Target, an ETS domain-containing protein from Helobdella robusta (possibly a single domain of it): GCSGQIQLWQFLLELLSDAGNSNFISWEGDGGEFKLVDPDEVARKWGEKKSKPNMNYDKLSRALRYYYDKNIMAKVQGKRYAYKFDFVGLAQALQPPSTNG

Starting design, an 81-residue minibinder: QFLARLLAALASGSLRRAVMIILSRYRMMERQARRRGAETRAEQLGRGAEEAEERDEEQGDAEEDAEDEEDRRERRRELAQ

Co-folded model of the target and the binder:
């Protein structure tokens, strides 16, 4: 059914909040940096969550690239499968639009 | 206040608290938008990401794409043996 409007950034944060998932995704360092330890398993779990059996890392990584343009995530240069959340950018997306009269 | 609490959590180095603050805020905003029948900026973001998942690769020759492509190539090699 209509199981969720969960977004990829939210899904990743939920996985990262559970240390039981550290074998395929884990925080690395400080400041919101994380690594897809097993990127195919993360993509499989994302596909299960969205009911998309053709999900794979290539597709997931394209969504992460889209997030770079929206300032909610960045690629960690020089580290494979490593990305970094921009919590300020996320906070901006979660505020109501500024519509002053 | 949401932003003040988030910035304090980040300043203290507490990623877990920052994540909880963000997730709680998102659920609240989603509730409000549903009651109004309006779409949030976060929901617009989600549609854009979903469209990106299904798009063909284009303008993917940047250095950032090169590193992502190398990661994908390495993965494929391991699976193929």
């Amino acid at each position: 059914g209509c199981s969720g409007q969960i977004q990829l950034w939210q899904f990743l944060l939920e996985l990262l909040s559970d240390a039981g998932n550290s074998n395929f995704i884990s925080w690395e360092g400080d400041g919101g940096e994380f690594k897809l330890v097993d990127p195919d398993e993360v993509a499989r779990k994302w596909g299960e969550k969205k009911s998309k059996p053709n999900m794979n890392y290539d597709k997931l990584s394209r969504a992460l690239r889209y997030y770079y343009d929206k300032n909610i995530m960045a690629k960690v240069q020089g580290k494979r499968y490593a990305y970094k959340f921009d919590f300020v950018g996320l906070a901006q997306a979660l505020q109501p639009p500024s519509t002053n009269g | 206040q949401f932003l003040a609490r988030l910035l304090a959590a980040l300043a203290s180095g507490s990623l877990r608290r920052a994540v909880m603050i963000i997730l709680s805020r998102y659920r609240m905003m989603e509730r409000q938008a549903r009651r109004r029948g309006a779409e949030t900026r976060a929901e617009q973001l989600g549609r854009g990401a979903e469209e990106a998942e299904e798009r063909d690769e284009e303008q993917g020759d940047a250095e950032e794409d090169a590193e992502d492509e190398e990661d994908r190539r390495e993965r494929r090699r391991e699976l193929a043996q």

The binder's first two helices lay against a largely hydrophobic target surface that included Trp9, Leu13, Trp27, Phe87 and Leu94. Its third helix ran past the target's Tyr66, Tyr67 and Ile72 toward a basic patch formed by Lys52, Lys59 and Arg62, and its fourth reached the target's Arg80. All structures and binding outcomes here were predicted, with no affinity measurements behind them.

## Variant 1: Glu70Asp

With Glu70Asp, predicted binding held steady relative to the starting design. In the binder's fourth helix, Glu70 had formed a salt bridge with the target's Arg80, which the shorter aspartate only grazed. Binder Met29 also lost contact with target Pro96. Neither interaction appeared essential, and the change was not kept.

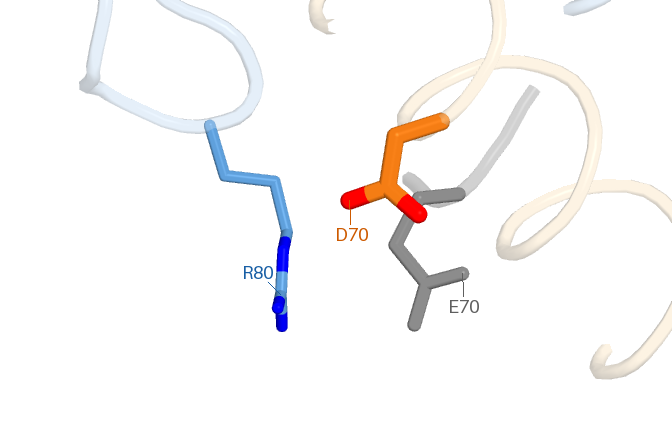
Glu70Asp beside target Arg80, with the old side chain in gray, the new one in orange and target residues in blue. Here and below, any dashes link polar atoms that lie close in one sampled model; the discussion ignores those that don't recur across predictions.

## Variant 2: Glu70Arg

When the starting binder carried Glu70Arg, it was expected to bind about as strongly. Reversing the charge removed the bridge to target Arg80 and left no stable contact, while binder Arg75 gained packing against target Pro39 and Tyr81. The bridge was either dispensable or compensated for, and the starting design was retained.

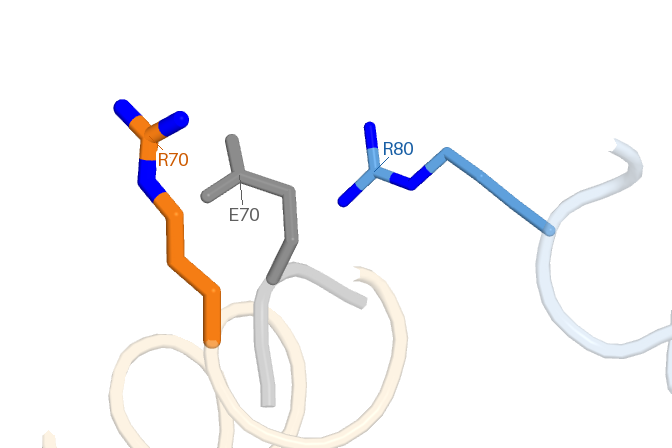
Glu70Arg near target Arg80.

## Variant 3: Leu3Ala

Leu3Ala moved computed binding in neither direction. Leu3, in the binder's first helix, had only brushed the target's Ala91 and Gln95, and alanine brushed Gln95 alone. Binder Met29 again left target Pro96. The leucine probably buried too little surface against the target to be missed, and the change was set aside.

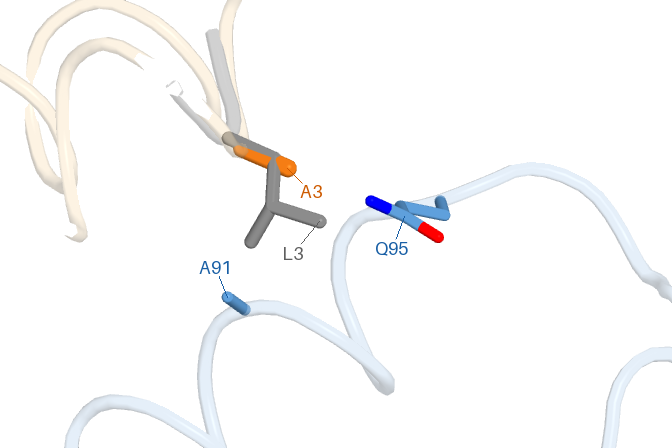
Leu3Ala with target Ala91 and Gln95.

## Variant 4: Leu10Met

For the Leu10Met variant, predicted affinity stayed level. Both side chains packed against the target's Phe87 from the binder's first helix, suggesting that this aromatic ring accepted either aliphatic partner. Leucine was retained.

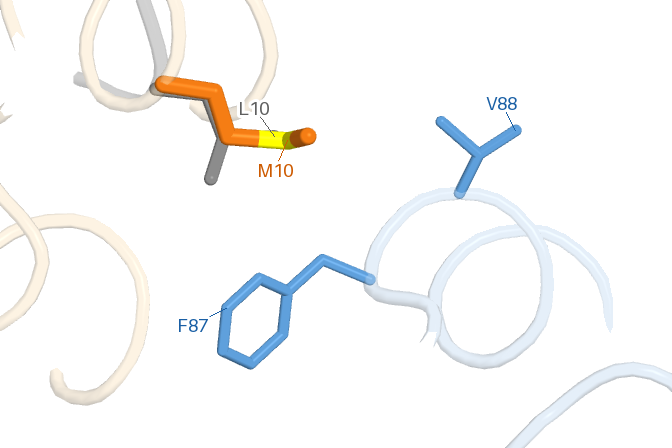
Leu10Met with target Phe87 and Val88.

## Variant 5: Phe2Trp

Phe2Trp was estimated to diminish binding. Phe2, near the start of the binder's first helix, had rested on the target's Ala91 and Leu94, whereas tryptophan lay against Leu13 and Glu14. The larger ring may have fitted the original hydrophobic spot poorly and settled for a partly charged surface. The starting design remained the best so far.

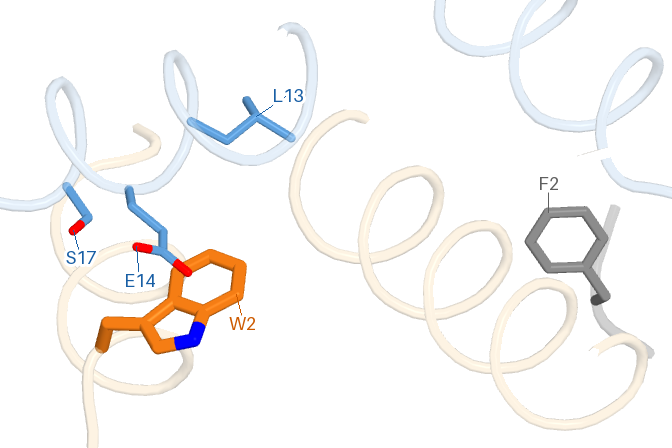
Phe2Trp with target Leu13, Glu14 and Ser17, the old binder overlaid on the new pose.

## Variant 6: Glu70Phe

With Glu70Phe, modelled binding was essentially unchanged. The ring found no lasting partner to replace the salt bridge with target Arg80, and binder Met29 lost target Pro96. Acidic, basic and aromatic residues had now fared alike at binder position 70, implying that it contributed little. Glutamate stayed.

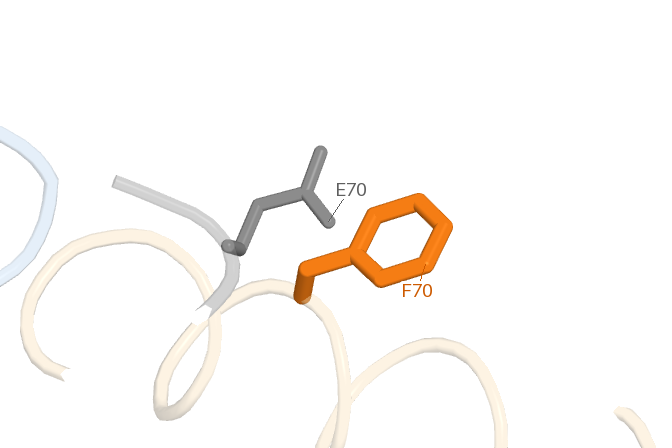
Glu70Phe, the old binder overlaid on the new pose, with no target residue near enough to draw.

## Variant 7: Tyr26Asn

Given Tyr26Asn, the binder was predicted to bind more strongly. In its second helix, Tyr26 had packed against the target's Trp9, Gln10 and Leu94; asparagine kept Trp9 and Leu94. Binder Arg25 gained a hydrogen bond to the backbone of target Leu94, and binder Ala49 reached target Ala63, although binder Gly46 lost its backbone hydrogen bond to target Gln7. The smaller side chain may have let the helices seat more favorably. This became the best design so far.

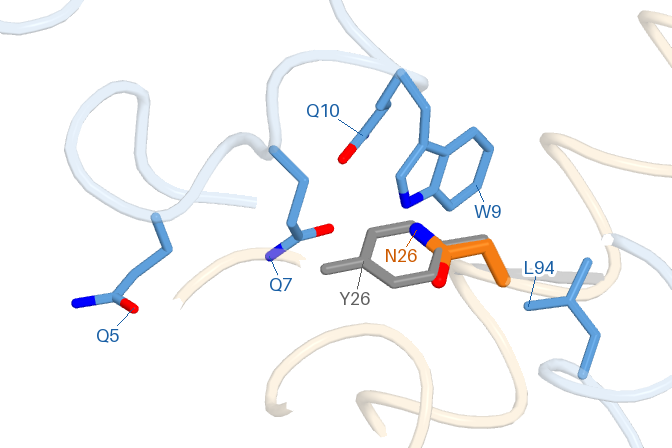
Tyr26Asn among target Gln5, Gln7, Trp9, Gln10 and Leu94.

## Variant 8: Asp65Ser

Asp65Ser left predicted binding level with the Tyr26Asn design. In the binder's fourth helix, Asp65 had hydrogen-bonded to target Tyr57 and the Tyr81 backbone, and packed against Arg80 and Tyr81. Serine merely skimmed target Lys75. The pose shifted and binder Asp56 lost its salt bridge to target Arg62, but binder Glu67 gained packing with target Lys75 and Gln77 and a hydrogen bond to the Gly78 backbone. These gains may have offset the losses. The change was not adopted.

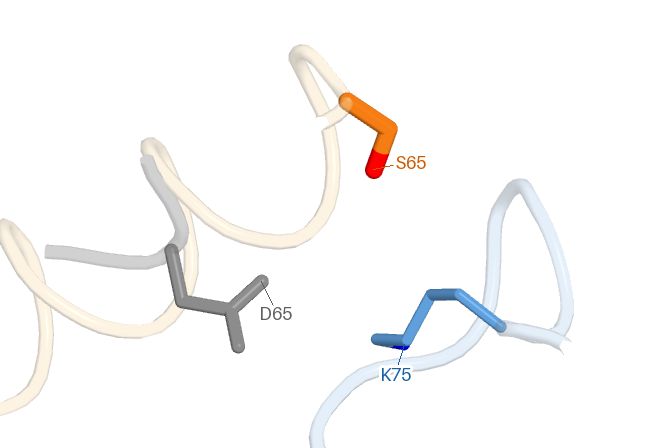
Asp65Ser near target Lys75, the old binder overlaid on the new pose.

## Variant 9: Glu58Lys

For the Glu58Lys variant, computed affinity held steady. This binder loop position made only glancing contact with the target's Arg62, before and after, so it was probably too peripheral for its charge to matter. Glutamate was retained.

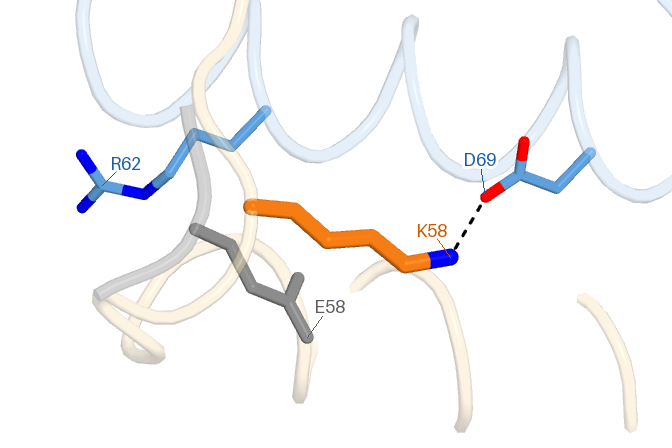
Glu58Lys with target Arg62 and Asp69.

## Variant 10: Leu23Met

Leu23Met was estimated to make no real difference to binding. From the binder's second helix, leucine had packed against target Leu13, and the longer methionine also reached Gln10 and Glu14. Touching these polar neighbors apparently added little to the existing hydrophobic contact, and the change was not kept.

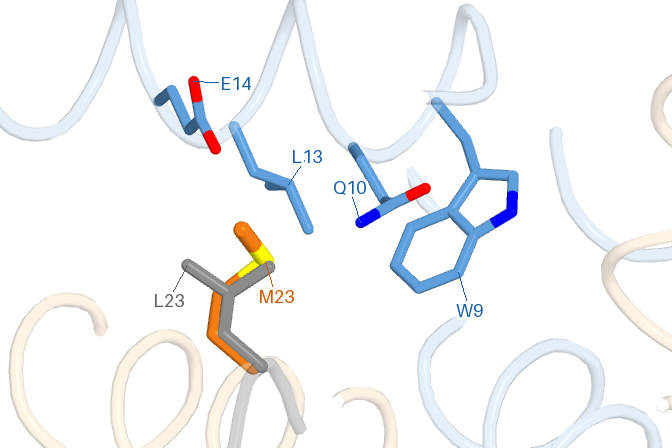
Leu23Met with target Trp9, Gln10, Leu13 and Glu14.

## Variant 11: Asn26Ala

With Asn26Ala, predicted binding weakened. Alanine still touched target Trp9 but no longer reached Leu94, and a new salt bridge between binder Arg27 and target Glu14 did not make up the difference. The earlier gain thus seemed to require more than simply removing bulk from binder position 26. Asparagine stayed.

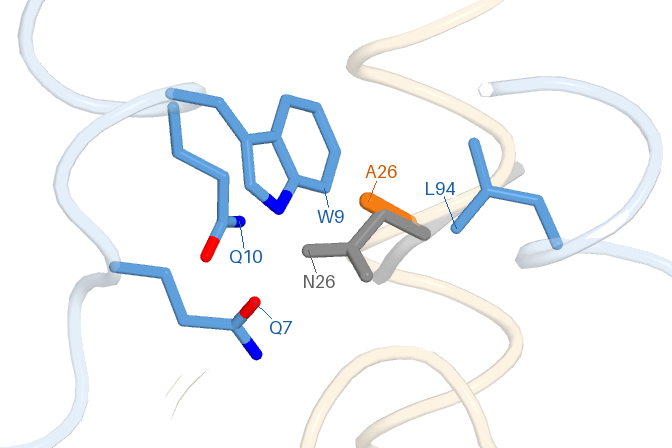
Asn26Ala with target Gln7, Trp9, Gln10 and Leu94.

## Variant 12: Glu50Arg

Once given Glu50Arg, the binder was expected to bind less strongly. In its third helix, Glu50 had formed salt bridges with the target's Lys50 and Lys52; arginine instead placed a positive charge near Lys50. The pose shifted, and the binder lost contacts from Glu53 to target Lys52, Arg55 to target Arg62 and Met29 to target Leu94. Binder Glu67 and Asp71 engaged target Lys75, but repulsion and the lost bridges probably outweighed this. The change was dropped.

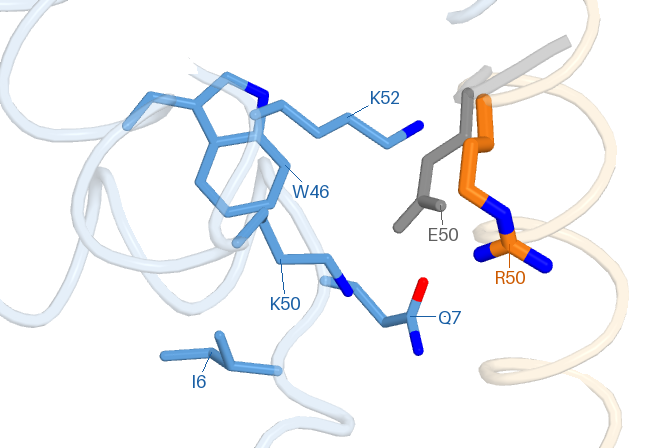
Glu50Arg with target Ile6, Gln7, Trp46, Lys50 and Lys52.

## Variant 13: Ala62Thr

Ala62Thr shifted modelled binding neither up nor down. Ala62, in the binder's fourth helix, had packed against target Tyr57 and Asp58, whereas threonine made no persistent contact. That small patch of packing seemed to count for little, and the Tyr26Asn design remained the best so far.

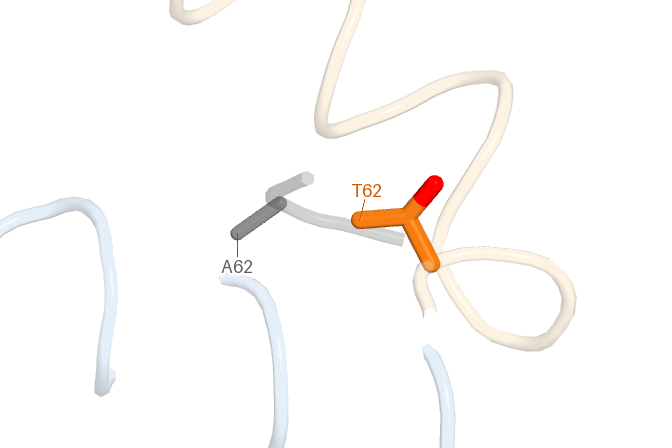
Ala62Thr, the old binder overlaid on the new pose, with no target residue near enough to draw.

## Variant 14: Leu45Ile

For the Leu45Ile variant, predicted affinity improved. In the Tyr26Asn design, Leu45 of the binder's third helix had packed against target Lys70 and Ile72. Isoleucine kept both and regained Tyr67, which leucine had touched in the starting design. Binder Ala42 also formed a backbone-to-backbone hydrogen bond with target Ala93. Branching nearer the main chain may have suited this hydrophobic spot better. The design carrying Tyr26Asn and Leu45Ile became the best so far.

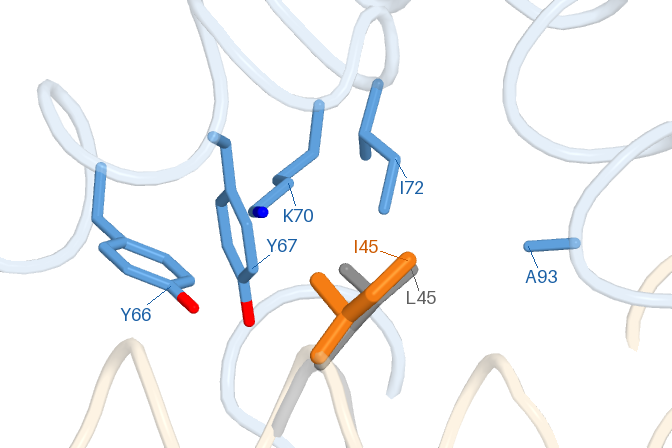
Leu45Ile among target Tyr66, Tyr67, Lys70, Ile72 and Ala93.

## Variant 15: Asp68Asn

Asp68Asn was estimated to leave binding as it was. Asp68, in the binder's fourth helix, had packed against target Arg80. The neutral asparagine held no regular contact, but binder Glu67 moved against Arg80, perhaps standing in for it. The change was not carried forward.

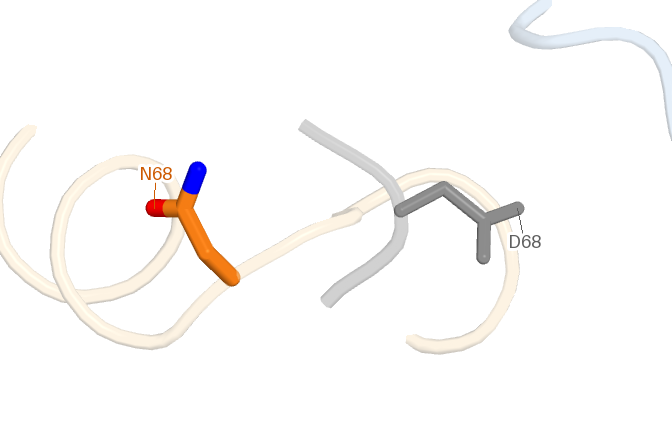
Asp68Asn, the old binder overlaid on the new pose, with no target residue near enough to draw.

## Variant 16: Asn26Asp

With Asn26Asp, computed binding weakened. Aspartate preserved the packing against target Trp9 and Leu94, and both it and binder Glu30 gained hydrogen bonds to target Gln10, so the contacts did not explain the decline. One possibility was the cost of stripping water from a charged group beside hydrophobic residues. Asparagine was retained.

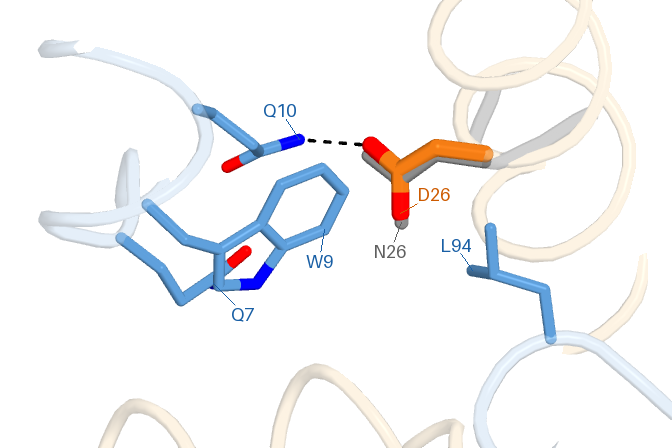
Asn26Asp with target Gln7, Trp9, Gln10 and Leu94.

## Variant 17: Gly46Glu

When edited by Gly46Glu, the binder was predicted to bind about as strongly. Gly46, in its third helix, had scarcely met target Gln7 and Tyr67. Glutamate packed against Gln7 and Leu8 and hydrogen-bonded to Tyr67 and the Leu8 backbone. Binder Glu30 also bonded to target Gln7, while binder Met29 lost target Gln95. The new polar bonds may only have replaced bonds to water, and the change was not kept.

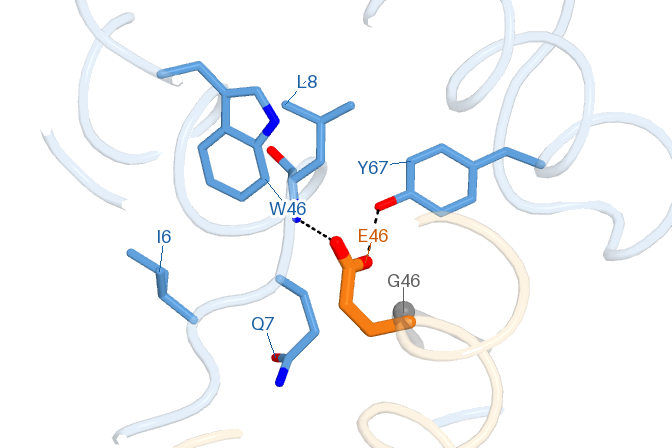
Gly46Glu with target Ile6, Gln7, Leu8, Trp46 and Tyr67.

## Final design and the target's preferences

The best design overall combined Tyr26Asn and Leu45Ile. It was predicted to bind far better than the starting design, and its interface was modelled with confidence.

Final sequence: QFLARLLAALASGSLRRAVMIILSRNRMMERQARRRGAETRAEQIGRGAEEAEERDEEQGDAEEDAEDEEDRRERRRELAQ

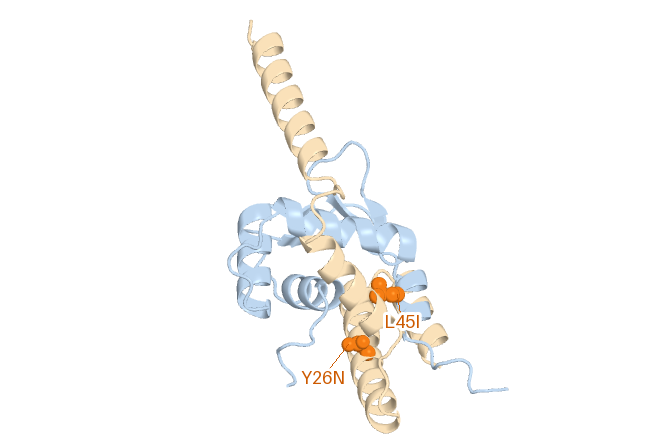
The whole final complex, with the target in pale blue, the binder in pale orange and side chains that differ from the start as orange spheres.

The predictions favored hydrophobic side chains against the target's nonpolar face: phenylalanine rather than tryptophan at binder position 2, and leucine or methionine at 10 and 23. Binder Leu15, Val19 and Ile22 completed this surface but were not varied. At binder position 26, beside target Trp9 and Leu94, the compact, neutral asparagine did better than tyrosine, alanine or aspartate. At position 45, isoleucine was preferred to leucine against target Tyr67, Lys70 and Ile72.

At the target's basic patch, the predictions favored glutamate over arginine at binder position 50, and the untested binder residues Glu53, Glu54 and Asp56 supplied further salt bridges. Binder positions 3, 58, 62, 65, 68 and 70 tolerated the changes tried, and extra contacts at 23 and 46 brought no computed gain. The features to avoid, by these predictions, were a bulkier ring at position 2, a very small or acidic side chain at 26, and a positive charge facing target Lys50 and Lys52.